Researcher: The target is a gamma-glutamylcyclotransferase family protein from Rubinisphaera: MADATTEYLFVYGTLKRGFCREIALSGQHFVAEVATQPEFHLVDCGSYPGLMRQQPGRSIRGELFAIQPRLWNKLDKIEGTDIGLYRRIPVQLLAPYDNLVVQTYEYLGNPASLRDCGDCWTKQKSG

The starting design is a 63-residue minibinder: QNLTREEMIARLREKERVYIADIHRFAIEAGIAGPQNFNPDNMSDEHLRLLLDMPEEYFILDR

Structure prediction before any mutation:
């Protein structure tokens, strides 16, 4: 694929650098630490977080990656889009990345008993 | 290895940390859980053992 086919992924949980699923993005390009527009909340699903739309919402901190498009198939599988665990959605980032077309994974589970994580998920692999 | 129920739950939750969708997908296909009710604390010991022994082809992250 030519360089003109790079796509952008926002990650906020276990796919982040230093977190337990970081290997899924091995070989892809880390761009920056970033945050979303204030239209989300982050719920604690136990060992992993869930990003969900909320009005009023907050800005969620995470990481921006430039990825090759062929990786979307694997990412969709490990995020369980086929079983309705997450779905891939566009996400609007804050400046200076506010003009990029960026996708992320929205949690589709029931948030009713889940705690709010604030604006950043910090649980490490071991703990 | 003869794990206690508590040990089985702890191991399953540690695996779930890494293989989230893989484990949920297998549980759904095996009739152990529904799409929105995965909870090891509510599973039988037999179901916990099935999840701990799930086939390696379900682990997409490793491929």
């Amino acid at each position: 694929m030519a360089d003109a086919t790079t796509e952008y992924l926002f990650v906020y949980g276990t796919l982040k650098r230093g977190f337990c699923r970081e290997i899924a993005l091995s070989g892809q390009h880390f761009v920056a630490e970033v945050a979303t527009q204030p239209e989300f909340h982050l719920v604690d699903c136990g060992s992993y977080p869930g990003l969900m739309r909320q009005q009023p919402g907050r800005s969620i901190r995470g990481e921006l990656f430039a990825i090759q498009p062929r990786l979307w198939n694997k990412l969709d599988k490990i995020e369980g889009t086929d079983i309705g665990l997450y779905r891939r959605i566009p996400v609007q980032l804050l400046a200076p990345y506010d003009n990029l077309v960026v996708q992320t994974y929205e949690y589709l589970g029931n948030p009713a008993s889940l705690r709010d994580c604030g604006d950043c998920w910090t649980k490490q692999k071991s703990g | 290895q003869n794990l206690t129920r508590e040990e089985m739950i702890a191991r399953l939750r540690e695996k779930e940390r890494v293989y989230i969708a893989d484990i949920h997908r297998f549980a759904i296909e095996a009739g152990i859980a529904g799409p929105q009710n995965f909870n090891p604390d509510n599973m039988s010991d037999e179901h916990l053992r099935l999840l701990l022994d799930m086939p390696e082809e379900y682990f997409i992250l490793d491929r």

Where do they meet?

Modeller: Every structure and binding effect here is inferred by computation rather than observed. The binder's first helix lies across target loop residues Cys20, Arg21, Ser47, Tyr48, Asp82 and Ile83, and the target's helical stretch from Lys77 to Glu79. The binder's C-terminal loop meets target Arg21, Ile23, Ala24, Lys74, Lys77 and Ile78, while another binder loop reaches target Leu108.

Researcher: Compared with the starting design, does p.Leu61Val improve binding?

Modeller: No, predicted binding declines sharply. Leu61, in the binder's C-terminal loop, rests against target Arg21, Ile23 and Ala24. Valine is shorter and branches nearer the backbone, so it may not reach that surface, but the variant has no reliable pose to confirm this.

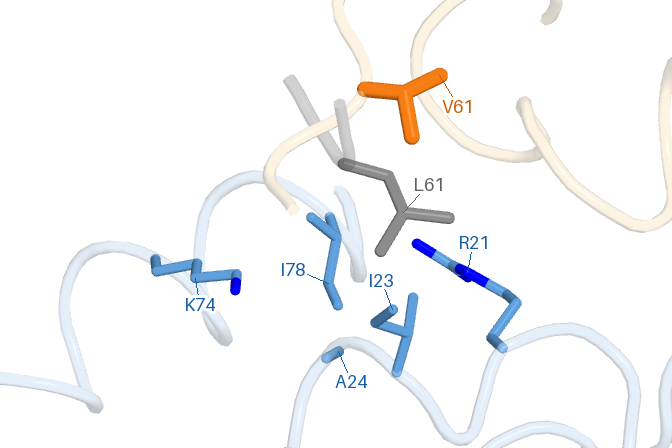
The p.Leu61Val change, with the old side chain gray, the new one orange, and target Arg21, Ile23, Ala24, Lys74 and Ile78 blue. Throughout, dashed lines are the polar contacts of just the one model drawn; the text goes by what most predictions agree on, which may be fewer bonds.

Researcher: After p.Arg25His, does binding go down?

Modeller: Yes, it is predicted to go far down. Arg25, on the binder's first helix, forms a salt bridge with target Asp82, hydrogen bonds to the backbone of target Lys77 and lies against target Ile83. Histidine, shorter and mostly neutral, probably cannot do the same, though this variant's placement is uncertain.

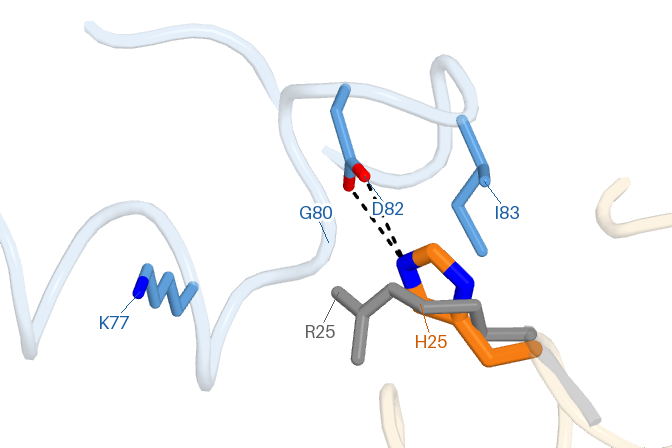
The p.Arg25His change beside target Lys77, Asp82 and Ile83.

Researcher: Should I expect p.Ile20Tyr to leave binding intact, or alter it?

Modeller: Expect it to alter binding for the better. Ile20, on the binder's first helix, touches target Arg21 and Tyr48. Tyrosine keeps that packing, extends it to target Leu85 and Tyr86, and hydrogen bonds to target Thr14, Arg21 and Glu79. A ring tipped with a hydroxyl seems well suited to this partly hydrophobic, partly polar pocket. Binder Glu16 also gains contact with target Ser47. The change is carried forward, giving a new best design so far.

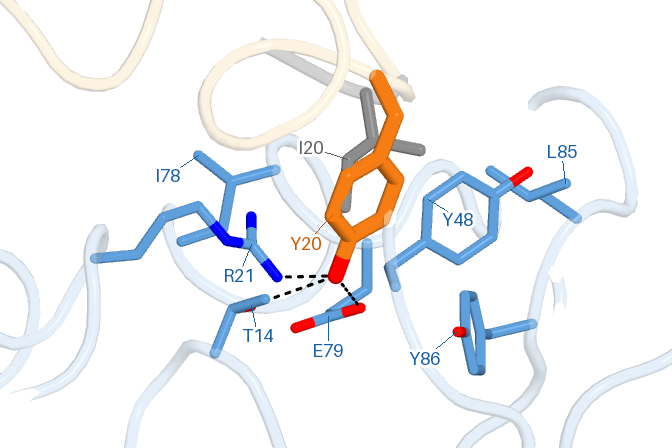
The p.Ile20Tyr change among target Thr14, Arg21, Tyr48, Glu79, Leu85 and Tyr86.

Researcher: Does p.Glu16Asp hold the target more firmly than the best design so far does?

Modeller: No, about as firmly, by prediction. Glu16, on the binder's first helix, leans on target Ser47 and Tyr48, whereas the shorter aspartate only grazes Tyr48. Hydrogen bonds from binder Arg13 to target Ser47 and from binder Tyr20 to target Glu79 also disappear, apparently at little cost. The change is not kept.

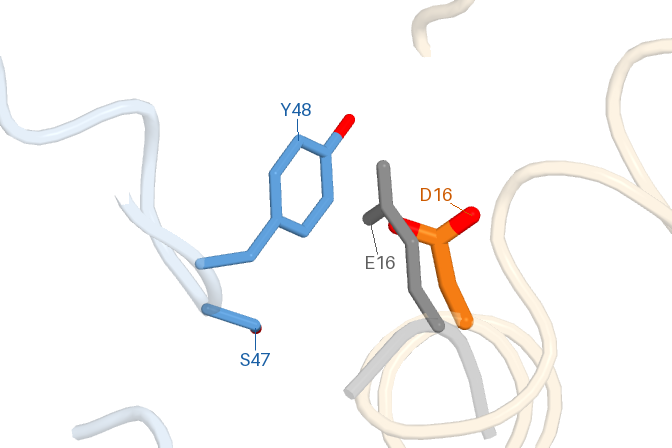
The p.Glu16Asp change beside target Ser47 and Tyr48.

Researcher: Does the p.Leu61Asp version improve on the best design so far?

Modeller: No, modelled binding declines. Binder Leu61 covers target Arg21, Ile23, Ala24 and Ile78, but aspartate merely brushes target Lys74. A small charged group is probably a poor match for that largely nonpolar patch. The first helix gains some contacts, but binder Tyr20 loses its hold on target Arg21, and binder Ala21 on target Ile78.

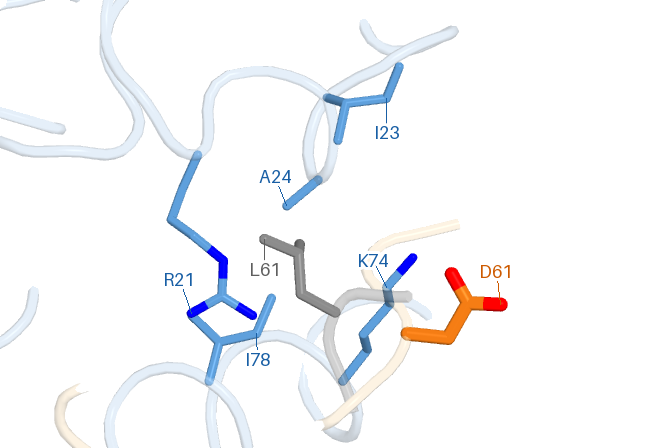
The p.Leu61Asp change with target Arg21, Ile23, Ala24, Lys74 and Ile78.

Researcher: Does binding drop after p.Gln36Lys?

Modeller: No, it is computed to stay about level. Gln36, in a binder loop, skims target Leu108, Gly109 and Asn110. Lysine makes a hydrogen bond to the backbone of Leu108, but such a bond may do little more than replace one to water. Glutamine stays.

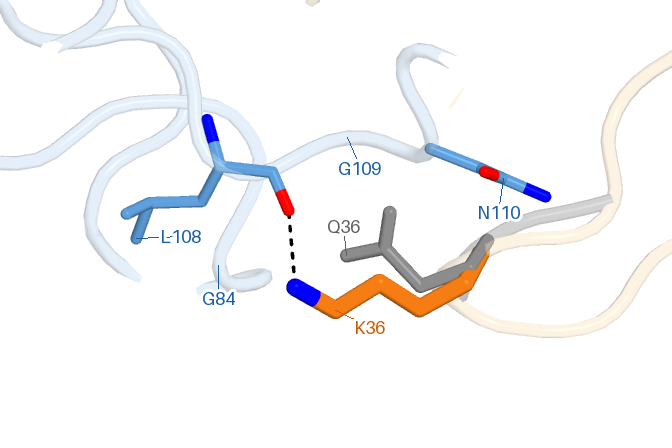
The p.Gln36Lys change near target Leu108, Gly109 and Asn110.

Researcher: Will p.Ile60Thr leave binding as it is, or shift it?

Modeller: It is expected to leave it much as it is. Ile60, in the binder's C-terminal loop, touches target Ile78. The smaller, more polar threonine touches target Lys77 instead, and binder Leu61 gains a backbone hydrogen bond to target Lys74. This looks like an even trade, and it is not carried forward.

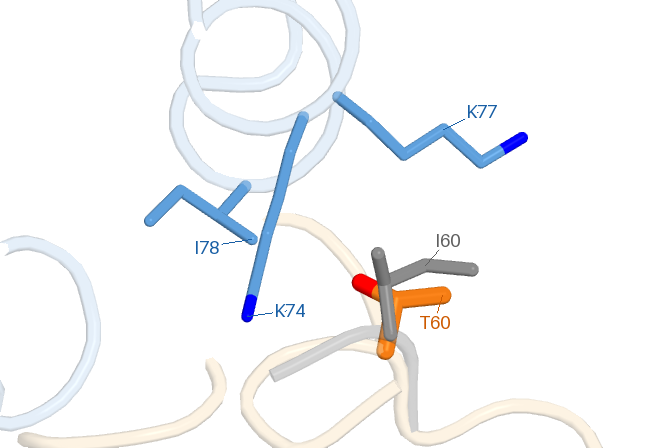
The p.Ile60Thr change beside target Lys74, Lys77 and Ile78.

Researcher: Is the target bound more firmly with p.Arg17Ala?

Modeller: No, about equally firmly in the predictions. Arg17, on the binder's first helix, rests on target Ser47. Alanine makes only glancing contact with target Thr14, Cys20, Arg21 and Ser47, and binder Glu16 also stops packing against Ser47. The long charged side chain seems to contribute little, but with nothing gained, it stays.

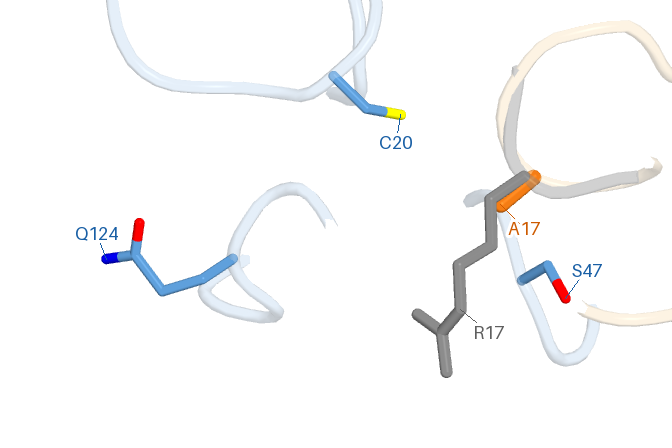
The p.Arg17Ala change with target Cys20, Ser47 and Gln124.

Researcher: Against the best design so far, is binding improved by p.Tyr20Asp?

Modeller: No, predicted binding falls steeply, and the binder cannot be placed with confidence. Aspartate lacks the ring that Tyr20 sets against target Arg21, Tyr48, Leu85 and Tyr86. It might also put a negative charge near target Glu79, where tyrosine offers a hydrogen bond.

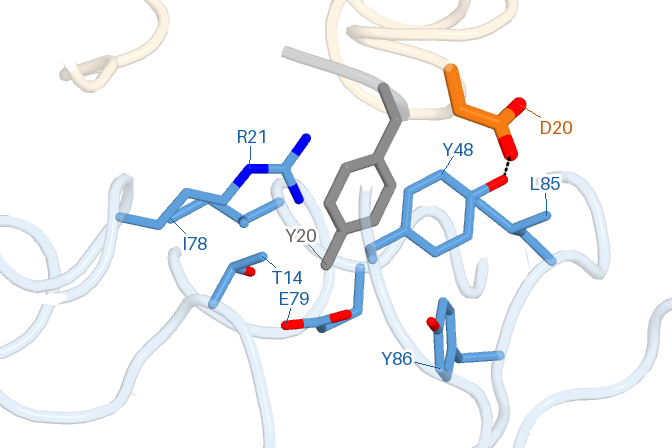
The p.Tyr20Asp change among target Arg21, Tyr48, Glu79, Leu85 and Tyr86.

Researcher: With p.Val18Glu, does binding go down?

Modeller: Yes, computed binding goes down a long way. Val18, on the binder's first helix, sits against target Cys20. Glutamate gives that up for a backbone hydrogen bond to target Arg21, while binder Leu61 loses contact with target Ile23. The new bond presumably cannot repay the loss of compact, nonpolar packing.

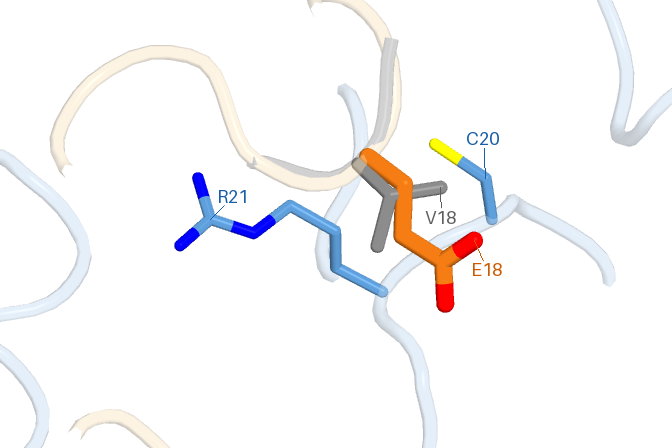
The p.Val18Glu change beside target Cys20 and Arg21.

Researcher: Should I expect p.Leu61Lys to preserve binding, or alter it?

Modeller: Expect much weaker binding. Lysine abandons leucine's contacts with target Arg21, Ile23, Ala24 and Ile78 and hardly reaches target Lys74. As with aspartate, binder Tyr20 lets go of target Arg21 and binder Ala21 of target Ile78, despite some gains along the helix. Since either charge does badly, the patch likely needs a hydrophobic partner.

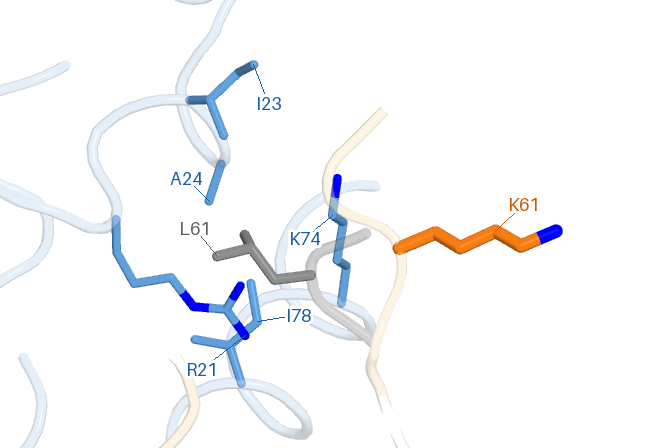
The p.Leu61Lys change with target Arg21, Ile23, Ala24, Lys74 and Ile78.

Researcher: Does p.Val18Gln give a firmer hold than the best design so far?

Modeller: No, the predicted hold is far weaker. No dependable pose shows what becomes of valine's contact with target Cys20. Glutamine is neutral yet fares badly like glutamate, which suggests that length or polarity, beyond charge alone, is the trouble here.

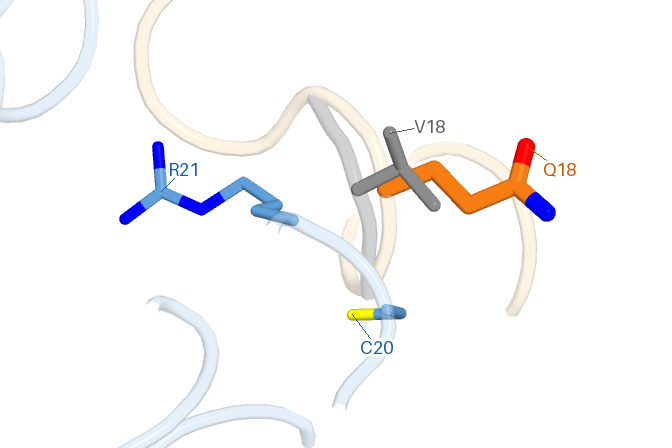
The p.Val18Gln variant laid onto the earlier design's pose, beside target Cys20 and Arg21.

Researcher: Does the p.Arg13Phe version have improved binding?

Modeller: No, modelled binding declines greatly, and the pose becomes uncertain. Arg13, on the binder's first helix, has just a backbone hydrogen bond with target Ser47. That bond vanishes without evident cost in the p.Glu16Asp round, so the contacts do not explain this result.

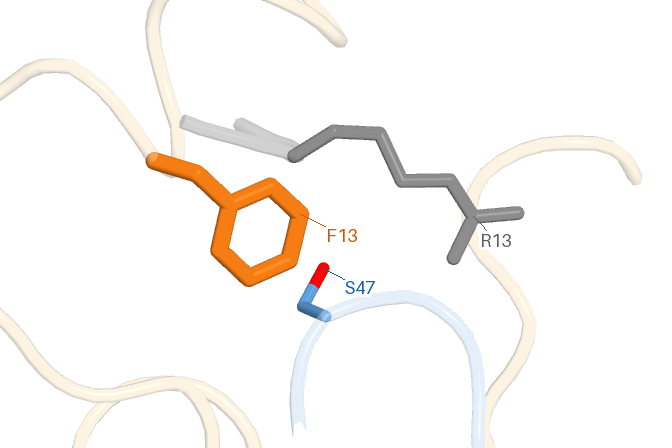
The p.Arg13Phe variant laid onto the earlier design's pose, beside target Ser47.

Researcher: After p.Ala21Gly, does binding fall?

Modeller: Yes, it is predicted to fall heavily. Ala21, on the binder's first helix, tucks against target Ile78 and Glu79, whereas glycine only skims target Ile78, Gly80, Ile83 and Leu85. Removing the methyl group may leave a gap and loosen the helix. New contacts elsewhere, including binder His24 against target Leu85, do not appear to compensate.

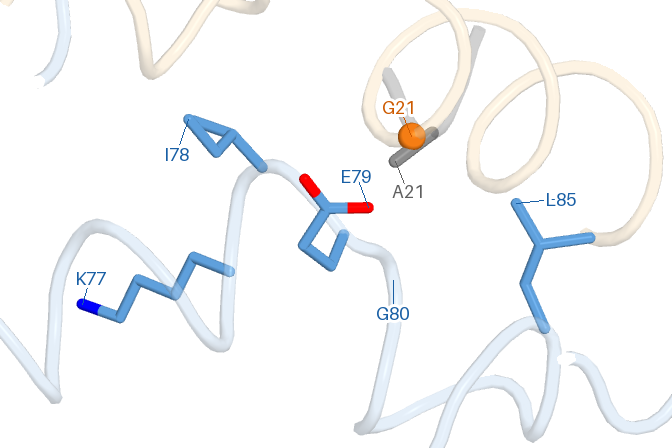
The p.Ala21Gly change near target Ile78, Glu79, Gly80 and Leu85.

Researcher: Would p.Arg25Asn leave binding intact, or move it?

Modeller: It moves predicted binding far downward. Asparagine still touches target Ile83, but arginine's salt bridge to target Asp82 and hydrogen bond to the backbone of target Lys77 are gone. Those polar links, which call for charge and reach, seem to be what matters at this position.

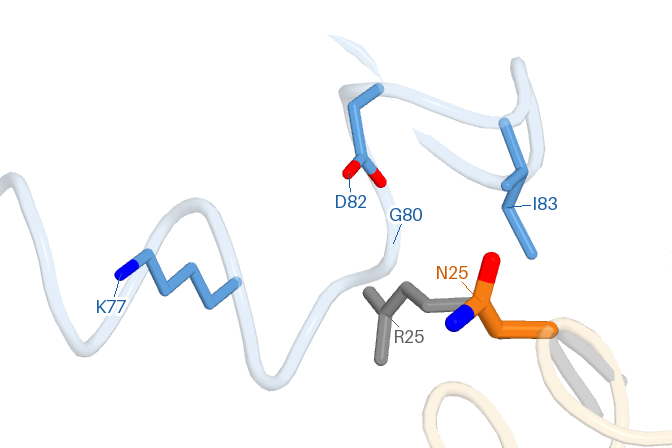
The p.Arg25Asn change beside target Lys77, Asp82 and Ile83.

Researcher: Is the target held more firmly with p.Arg25Ser than by the best design so far?

Modeller: No, far less firmly, as modelled. Serine likewise keeps the contact with target Ile83 and loses the links to target Lys77 and Asp82. Together with histidine and asparagine, it suggests that a shorter polar side chain cannot stand in for arginine here.

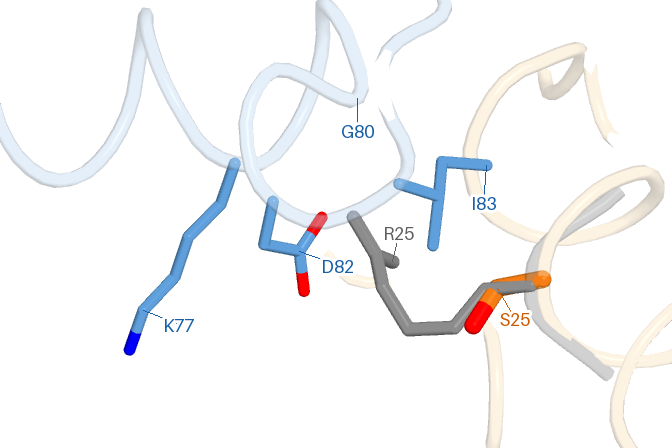
The p.Arg25Ser change beside target Lys77, Asp82 and Ile83.

Researcher: Compared with the best design so far, does p.Glu16Lys improve binding?

Modeller: No, computed binding declines. Glutamate lies against target Ser47 and Tyr48, while lysine finds no lasting contact, and binder Arg13 loses its backbone hydrogen bond to Ser47. Aspartate gives up much the same contacts without a penalty, so the reversed charge may be the cause.

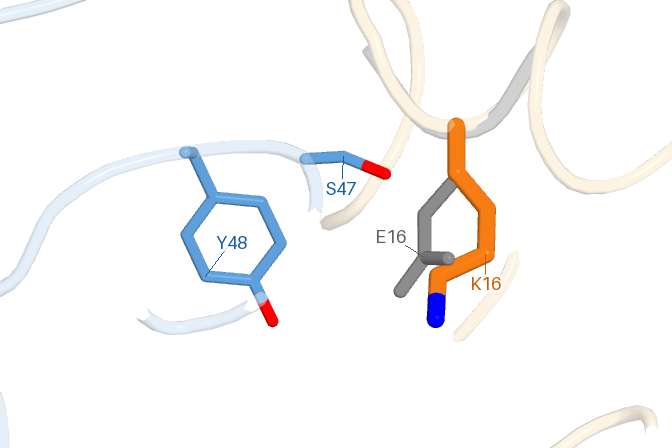
The p.Glu16Lys change beside target Ser47 and Tyr48.

Researcher: Does binding go down after p.Leu61Phe?

Modeller: No, it is predicted to go up instead. Phenylalanine keeps leucine's contacts with target Arg21, Ile23, Ala24 and Ile78 and adds a backbone hydrogen bond to target Lys74. Binder Val18 gains a backbone hydrogen bond to target Arg21, while binder Ile60 leaves target Ile78. Each of those bonds also appears in rounds that bring no benefit, so the larger hydrophobic ring filling the patch is a plausible explanation. The change is kept.

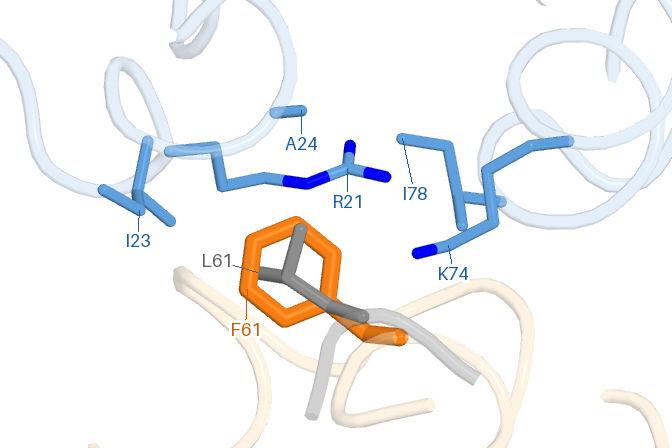
The p.Leu61Phe change with target Arg21, Ile23, Ala24, Lys74 and Ile78.

Researcher: Which design comes out best overall?

Modeller: The one carrying p.Ile20Tyr + p.Leu61Phe, which has a confidently modelled interface and is predicted to bind far better than the start: QNLTREEMIARLREKERVYYADIHRFAIEAGIAGPQNFNPDNMSDEHLRLLLDMPEEYFIFDR

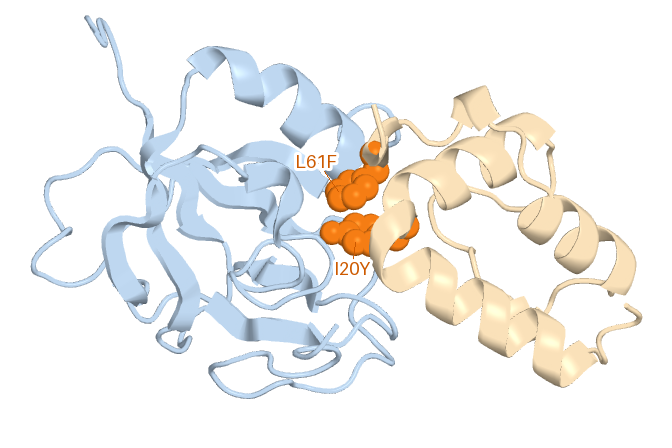
The whole final complex, with the target pale blue, the binder pale orange and the side chains of p.Ile20Tyr + p.Leu61Phe as orange spheres.

Researcher: What does this target want from a binder?

Modeller: The predictions favor two aromatic anchors. Tyrosine at binder position 20 packs among target Arg21, Tyr48, Leu85 and Tyr86 and hydrogen bonds to target Thr14, Arg21 and Glu79. Phenylalanine at binder position 61 covers the patch around target Ile23, Ala24 and Ile78. They also favor binder Arg25, long and positive, to reach target Asp82 and the Lys77 backbone, and compact nonpolar side chains along the helix: binder Val18 on target Cys20, and binder Ala21 on target Ile78 and Glu79. Binder Arg13 looks worth keeping, though the reason is unclear.

On the binder, the predictions argue against a charged or smaller residue at 61, aspartate at 20, shorter polar residues at 25, longer polar ones at 18, glycine at 21 and phenylalanine at 13. Position 16 accepts either acidic residue but does worse with lysine. Positions 17, 36 and 60 each tolerate the one substitution tried, so they appear to leave the most freedom.